Designing a minibinder against hydroxymyristoyl-ACP dehydratase

The binder covers a largely hydrophobic surface of bacterial hydroxymyristoyl-ACP dehydratase, spanning the amino terminus, short helices and neighboring loops and strands. All structures and outcomes here are computed, and none has been confirmed by experiment.

Target: MKLNRNLYKIINKETVGEVTTYIITLIPSCVIYAAHFPGMPITPGVCQIQMTKELLEDCLNRTLRISGVKNAKFVSVLTPTDKPIRVSLNKIKQEDNQFKVQAVIADDDTTYAKLSLQTVIA

Starting binder: DNKILKILVKLFLGAAPPEDETEKEILEKLRKIVSAFEEEFGNDEDMEFIREAIKLAKEFLKSQ

Each trial alters the parent sequence, the best design so far. Changed residues are the binder's, and the residues they touch are the target's.

Problem. Trial 1 puts phenylalanine in place of Leu13 (touching Phe37), tyrosine in place of Phe41 (Leu3, Ile32) and phenylalanine in place of Met47 (Lys2, Leu3, Gln50). Only gains in predicted binding are worth keeping. Does this qualify?

Solution. It qualifies; predicted binding goes up, and all three changes carry forward. Those contacts persist, Phe47 adds Met1, and binder Ala15 settles against target Phe74, Ser76 and Val77. Fuller coverage may help, though no change is isolated.

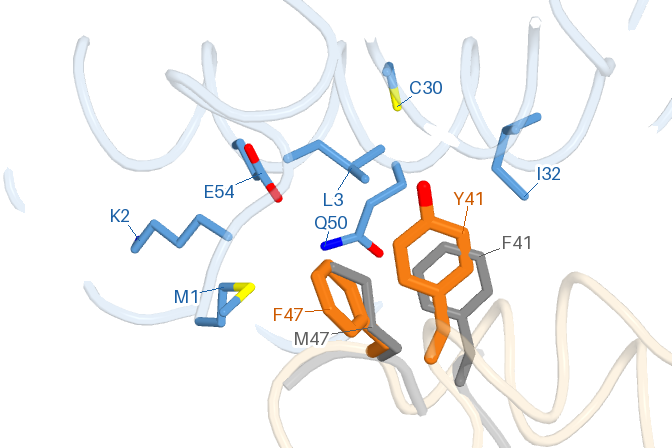
Phe47 and Tyr41 near target Met1, Leu3 and Ile32, with old side chains gray, new ones orange and target residues blue. These views use one predicted model apiece and draw its polar contacts as dashes; the text counts only contacts that most of the models share.

Problem. Trial 2 puts asparagine in place of Lys10 (touching Phe74) and proline in place of Ala16 (Ile42). What happens to predicted binding?

Solution. Predicted binding deteriorates. Both new residues only graze Phe74, and binder Ala15 loses its contacts, suggesting that its loop shifts.

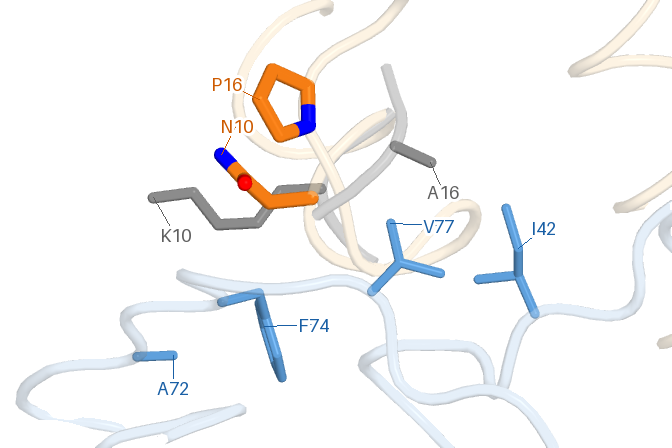
Asn10 and Pro16 with target Ile42 and Phe74.

Problem. Assume valine in place of Ala15 (touching Phe74, Ser76, Val77) and leucine in place of Glu45 (no steady contact). Is binding predicted to drop?

Solution. Yes, it is predicted to drop. Val15 keeps only Val77, and Leu45 gains no lasting partner. A branched side chain may fit less snugly than alanine.

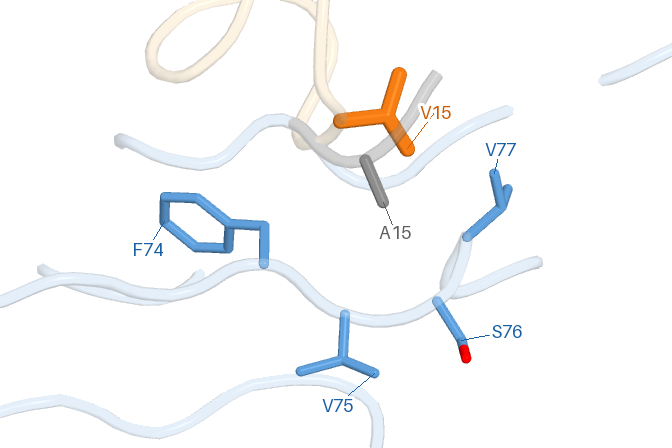
Val15 with target Phe74, Ser76 and Val77.

Problem. Trial 4 has threonine in place of Ile33 (touching His36), histidine in place of Glu40 (Val31) and leucine in place of Tyr41 (Leu3, Ile32). Would it be preferred over the parent sequence?

Solution. No, the parent is predicted to bind better. Thr33 and His40 keep their partners, but Leu41 misses Leu3, perhaps lacking a ring's reach.

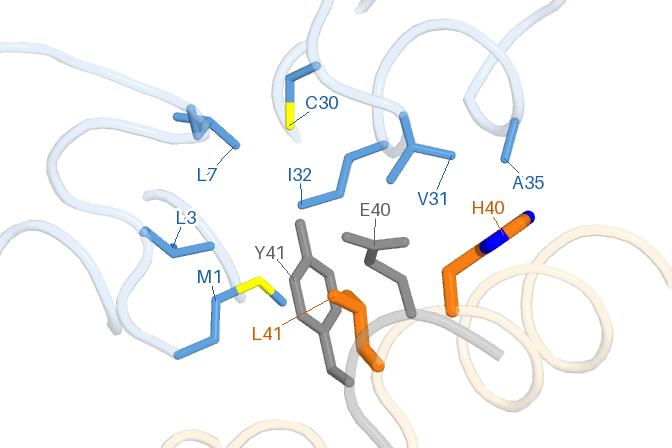
Leu41 and His40 with target Leu3, Val31 and Ile32.

Problem. Is the target predicted to be bound less tightly with glutamine in place of Lys10 (touching Phe74), phenylalanine in place of Ile33 (His36) and valine in place of Ile50 (Val46, Gln50)?

Solution. Yes, far less tightly in the prediction. Gln10 and Phe33 retain their partners, while Val50 loses Gln50 and only brushes Val46. Thinner packing may contribute, but blame cannot be apportioned.

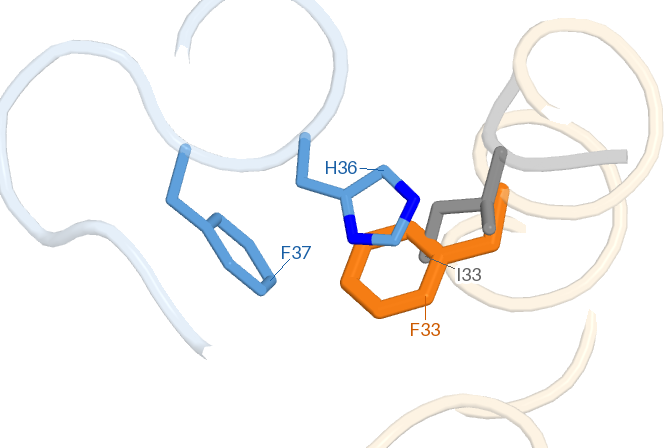
Phe33 with target His36 and Phe37.

Problem. Trial 6 puts valine in place of Ile33 (touching His36) and phenylalanine in place of Tyr41 (Leu3, Ile32). Does it qualify as a gain?

Solution. It doesn't; predicted binding goes down. Both positions keep their contacts and Val33 adds Phe37. Binder Ala15 loses its packing, a distant effect that the local contacts do not explain.

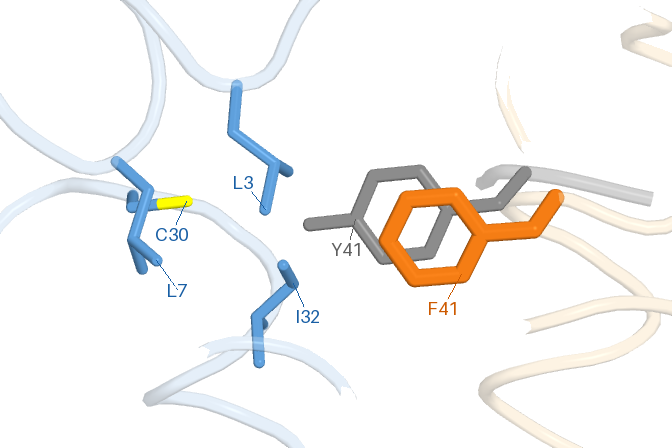
Phe41 with target Leu3 and Ile32.

Problem. What happens with phenylalanine in place of Leu11 (packing against Val46, backbone hydrogen bonds to Gly45 and Val46) and tyrosine in place of Lys32 (grazing His36)?

Solution. Binding is expected to deteriorate. Phe11 keeps those interactions and adds Ile49, and Tyr32 reaches Ala35, but binder Ala15 loses its contacts. The added bulk may displace that loop.

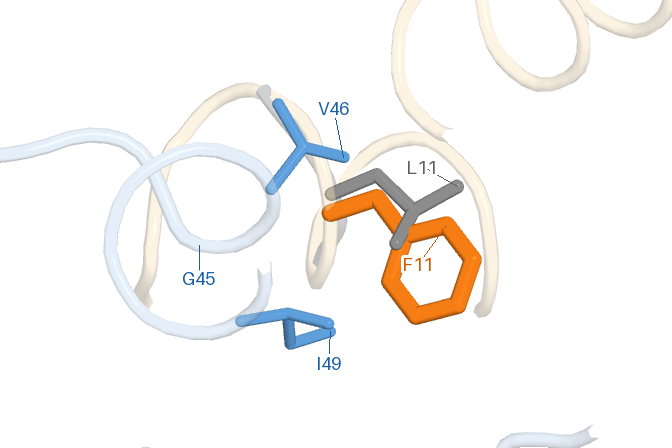
Phe11 with target Gly45, Val46 and Ile49.

Problem. Assume tyrosine in place of Ala15 (touching Phe74, Ser76, Val77) and tryptophan in place of Phe47 (Met1, Lys2, Leu3, Gln50). Is binding predicted to drop?

Solution. Yes, it is predicted to drop sharply. Trp47 keeps its partners and hydrogen-bonds to Met1's backbone, but binder Asp46 stops packing there. Tyr15 trades Phe74 and Ser76 for Ile42. Either ring may be too large.

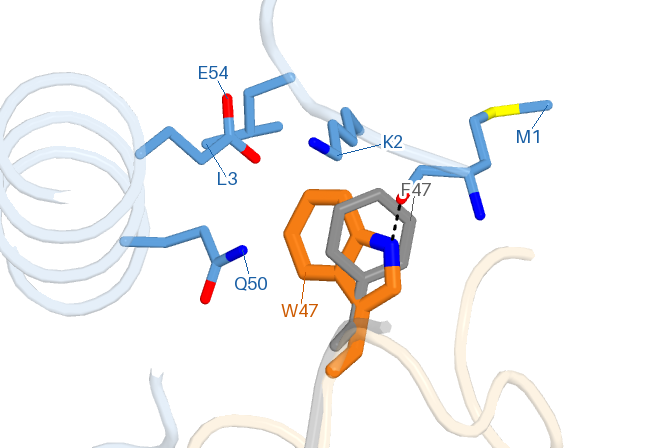
Trp47 with target Met1, Lys2, Leu3 and Gln50.

Problem. Trial 9 has glutamine in place of Ala15 (touching Phe74, Ser76, Val77), glycine in place of Ala36 (grazing Ile32, Ala35) and arginine in place of Ala53 (grazing Val46). Would it be preferred?

Solution. No, the parent sequence is expected to bind better. Arg53 packs against Val46, but Gln15 keeps only Val77, again suggesting limited room. Gly36 merely brushes His36 and may loosen its own helix.

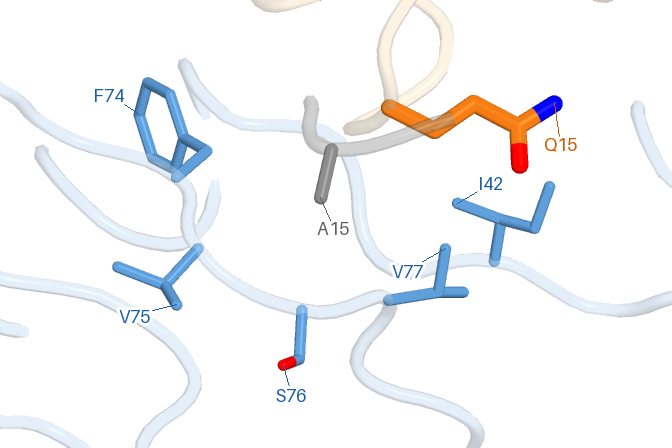
Gln15 with target Phe74, Ser76 and Val77.

Problem. Will predicted binding be looser with phenylalanine in place of Asp46 (packing and hydrogen-bonding with Met1) and glutamine in place of Phe47 (Met1, Lys2, Leu3, Gln50)?

Solution. Yes, it is predicted to be much looser. Phe46 only skims Lys2 and Gln50, and Gln47 has no stable contact. Losing this loop's grip on the target's amino terminus is the likely cause.

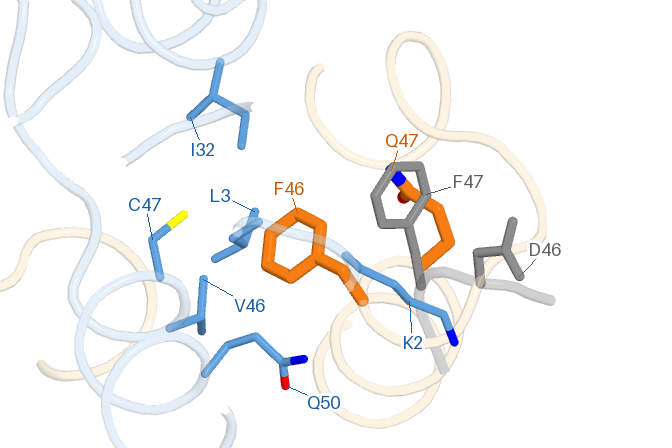
Gln47 and Phe46 with target Lys2, Leu3 and Gln50, the old binder overlaid on the new pose.

Problem. Trial 11 puts asparagine in place of Lys10 (touching Phe74) and leucine in place of Phe37 (Ile32, Pro44, Val46, Cys47). Does it qualify as a gain?

Solution. It qualifies; predicted binding rises, and both changes enter the parent sequence. Asn10 keeps Phe74, Leu37 packs only against Ile32, and binder Ala15 loses its contacts. A new hydrogen bond from binder Tyr41 to target Asn6 may help, but the contacts explain this gain poorly.

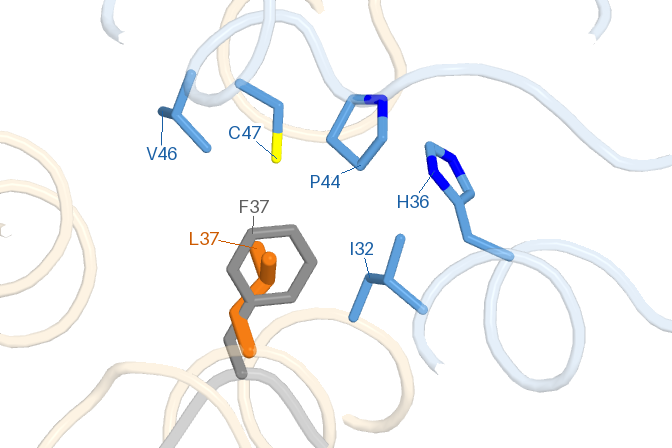
Leu37 with target Ile32, Pro44, Val46 and Cys47.

Problem. What happens with leucine in place of Gly14 (skimming Thr43 to Gly45, Gln48, Phe74 and Ser76), proline in place of Ile33 (touching His36) and valine in place of Ile50 (Val46, Gln50)?

Solution. Predicted binding deteriorates greatly, and the model cannot place the binder reliably. Leucine may crowd a tight spot, and proline may disrupt the binder's second helix.

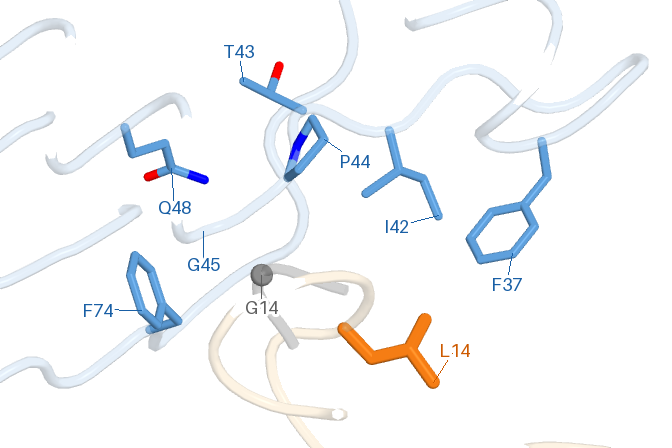
Leu14 with target Pro44, Gly45, Gln48 and Phe74.

Problem. Assume isoleucine in place of Leu11 (packing against Val46, backbone bonds to Gly45 and Val46) and phenylalanine in place of Leu37 (touching Ile32). Is binding predicted to drop?

Solution. Yes, a steep drop is predicted. Phe37 regains Pro44, Val46 and Cys47, while Ile11 keeps the backbone bonds but loses its packing. Branching close to the backbone may suit position 11 poorly, though the reversal at 37 could also count.

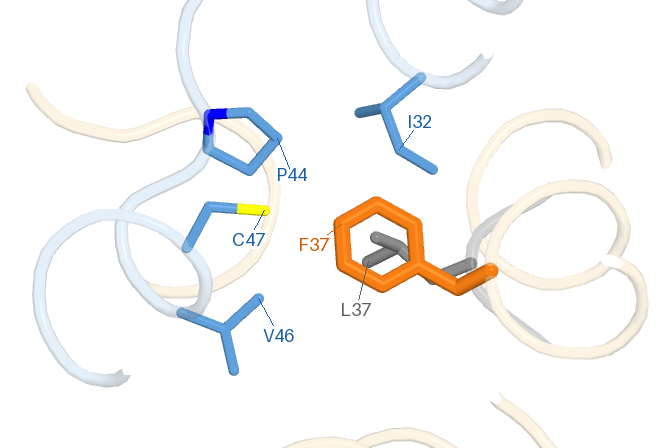
Phe37 with target Ile32, Pro44, Val46 and Cys47.

Problem. Trial 14 has proline in place of Ala16 (now without steady contact) and threonine in place of Ile50 (touching Val46, Gln50). Would it be preferred?

Solution. Yes, it is predicted to bind better and becomes the parent sequence. Pro16 meets Val75 and Thr50 keeps Val46. Binder Asn10 hydrogen-bonds to Phe74's backbone, Ala15 regains Val77 and Leu37 reaches Val46, although Tyr41's bond to Asn6 disappears. Proline may steady the loop, but Asn10 and Pro16 fared worse in trial 2, so context seems to matter.

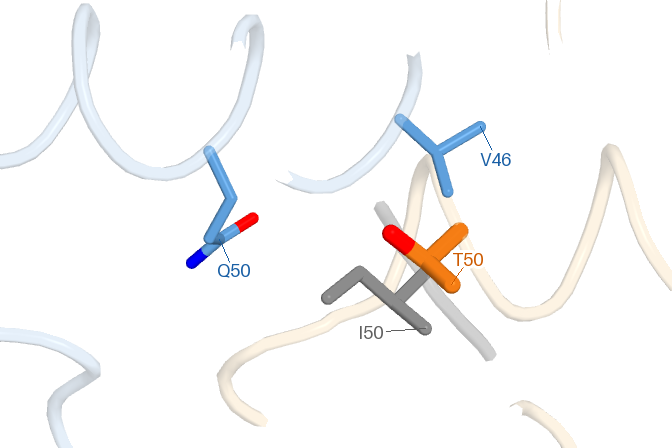
Thr50 with target Val46 and Gln50.

Problem. Is binding expected to be looser with valine in place of Ala36 (grazing Ile32, Ala35, His36), glutamine in place of Leu37 (touching Ile32, Pro44, Val46) and leucine in place of Phe47 (Met1, Leu3, Gln50)?

Solution. Yes, far looser in the model. Val36 packs against Ala35, but Gln37 scarcely meets its hydrophobic surroundings, Leu47 keeps only Gln50, and binder Asn10 leaves Phe74. Lost nonpolar packing probably contributes.

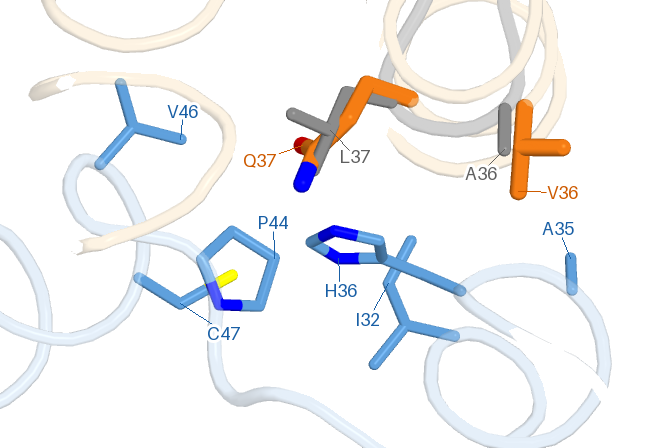
Gln37 and Val36 with target Ile32, Ala35, Pro44 and Val46.

Problem. Trial 16 puts arginine in place of Lys29 (touching Phe37) and isoleucine in place of Glu40 (Val31). Does it qualify as a gain?

Solution. It doesn't; predicted binding is about flat, so the parent sequence stays. Both keep their partners and Ile40 adds Ile32, while binder Ala15 loses Val77. Gains and losses may cancel.

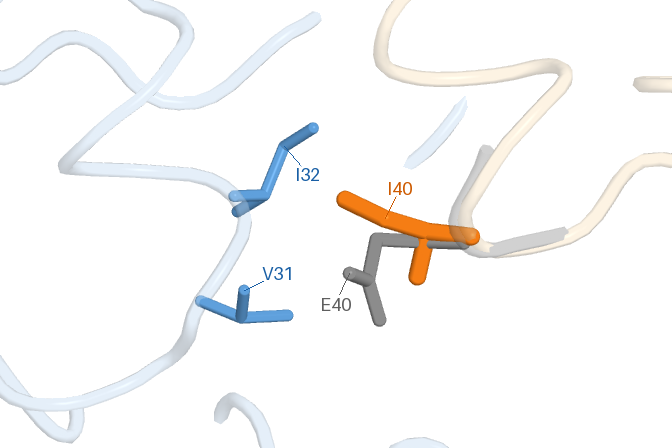
Ile40 with target Val31 and Ile32.

Problem. What happens with tyrosine in place of Phe12 (skimming Ile42 and Pro44 to Val46), glutamine in place of Tyr41 (touching Met1, Leu3) and arginine in place of Glu48 (Arg65)?

Solution. Predicted binding deteriorates severely, with no dependable placement of the binder. Arg48 might repel target Arg65, Gln41 gives up a ring, and Tyr12 may bury a hydroxyl.

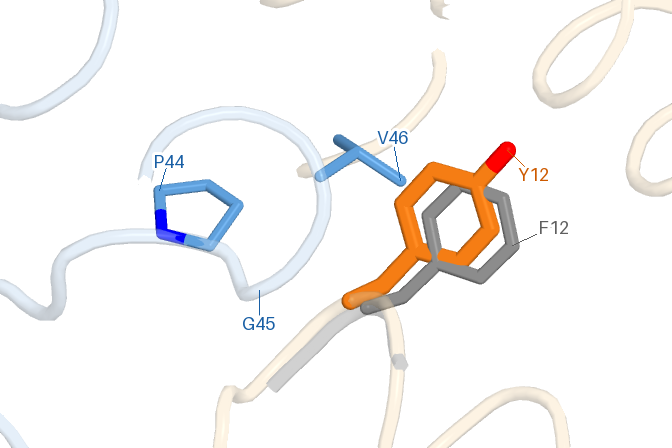
Tyr12 with target Pro44, Gly45 and Val46.

The best design comes from trial 14 and is predicted to bind far better than the start, with a confidently modelled interface.

Final binder: DNKILKILVNLFFGAPPPEDETEKEILEKLRKIVSALEEEYGNDEDFEFTREAIKLAKEFLKSQ

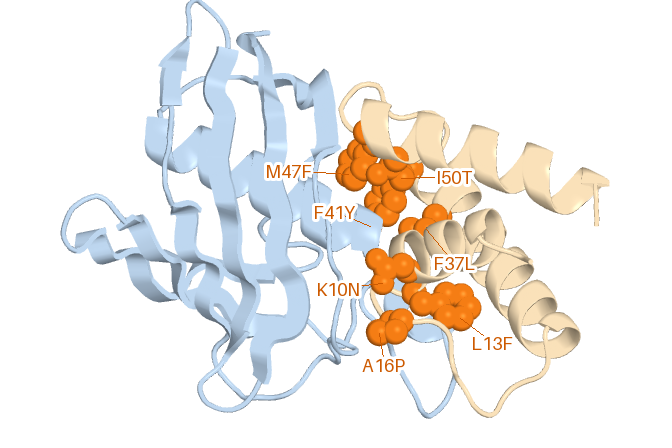
The final complex, target pale blue and binder pale orange, with side chains that differ from the start as orange spheres.

The predictions favor a hydrophobic center around target Val46, formed by binder Leu11, Leu37 and the smaller Thr50, with Leu11's backbone bonded to Gly45 and Val46. Alongside, binder Ile33 covers target His36, and Phe49 covers Ile49, Ile66 and Val69. At the target's amino terminus, they favor binder rings, Tyr41 and Phe47, over Met1 and Leu3, with Asp44 and Asp46 hydrogen-bonding to Met1's backbone. Along target Phe74 to Val77, they favor compact binder residues: Asn10, Ala15 and Pro16.

They disfavor designs with bulk at binder positions 14 or 15, proline at 33, glutamine at 37, 41 or 47, or positive charge facing target Arg65. Because every trial combines changes, these preferences remain inferences, and extra contacts alone do not assure better predicted binding.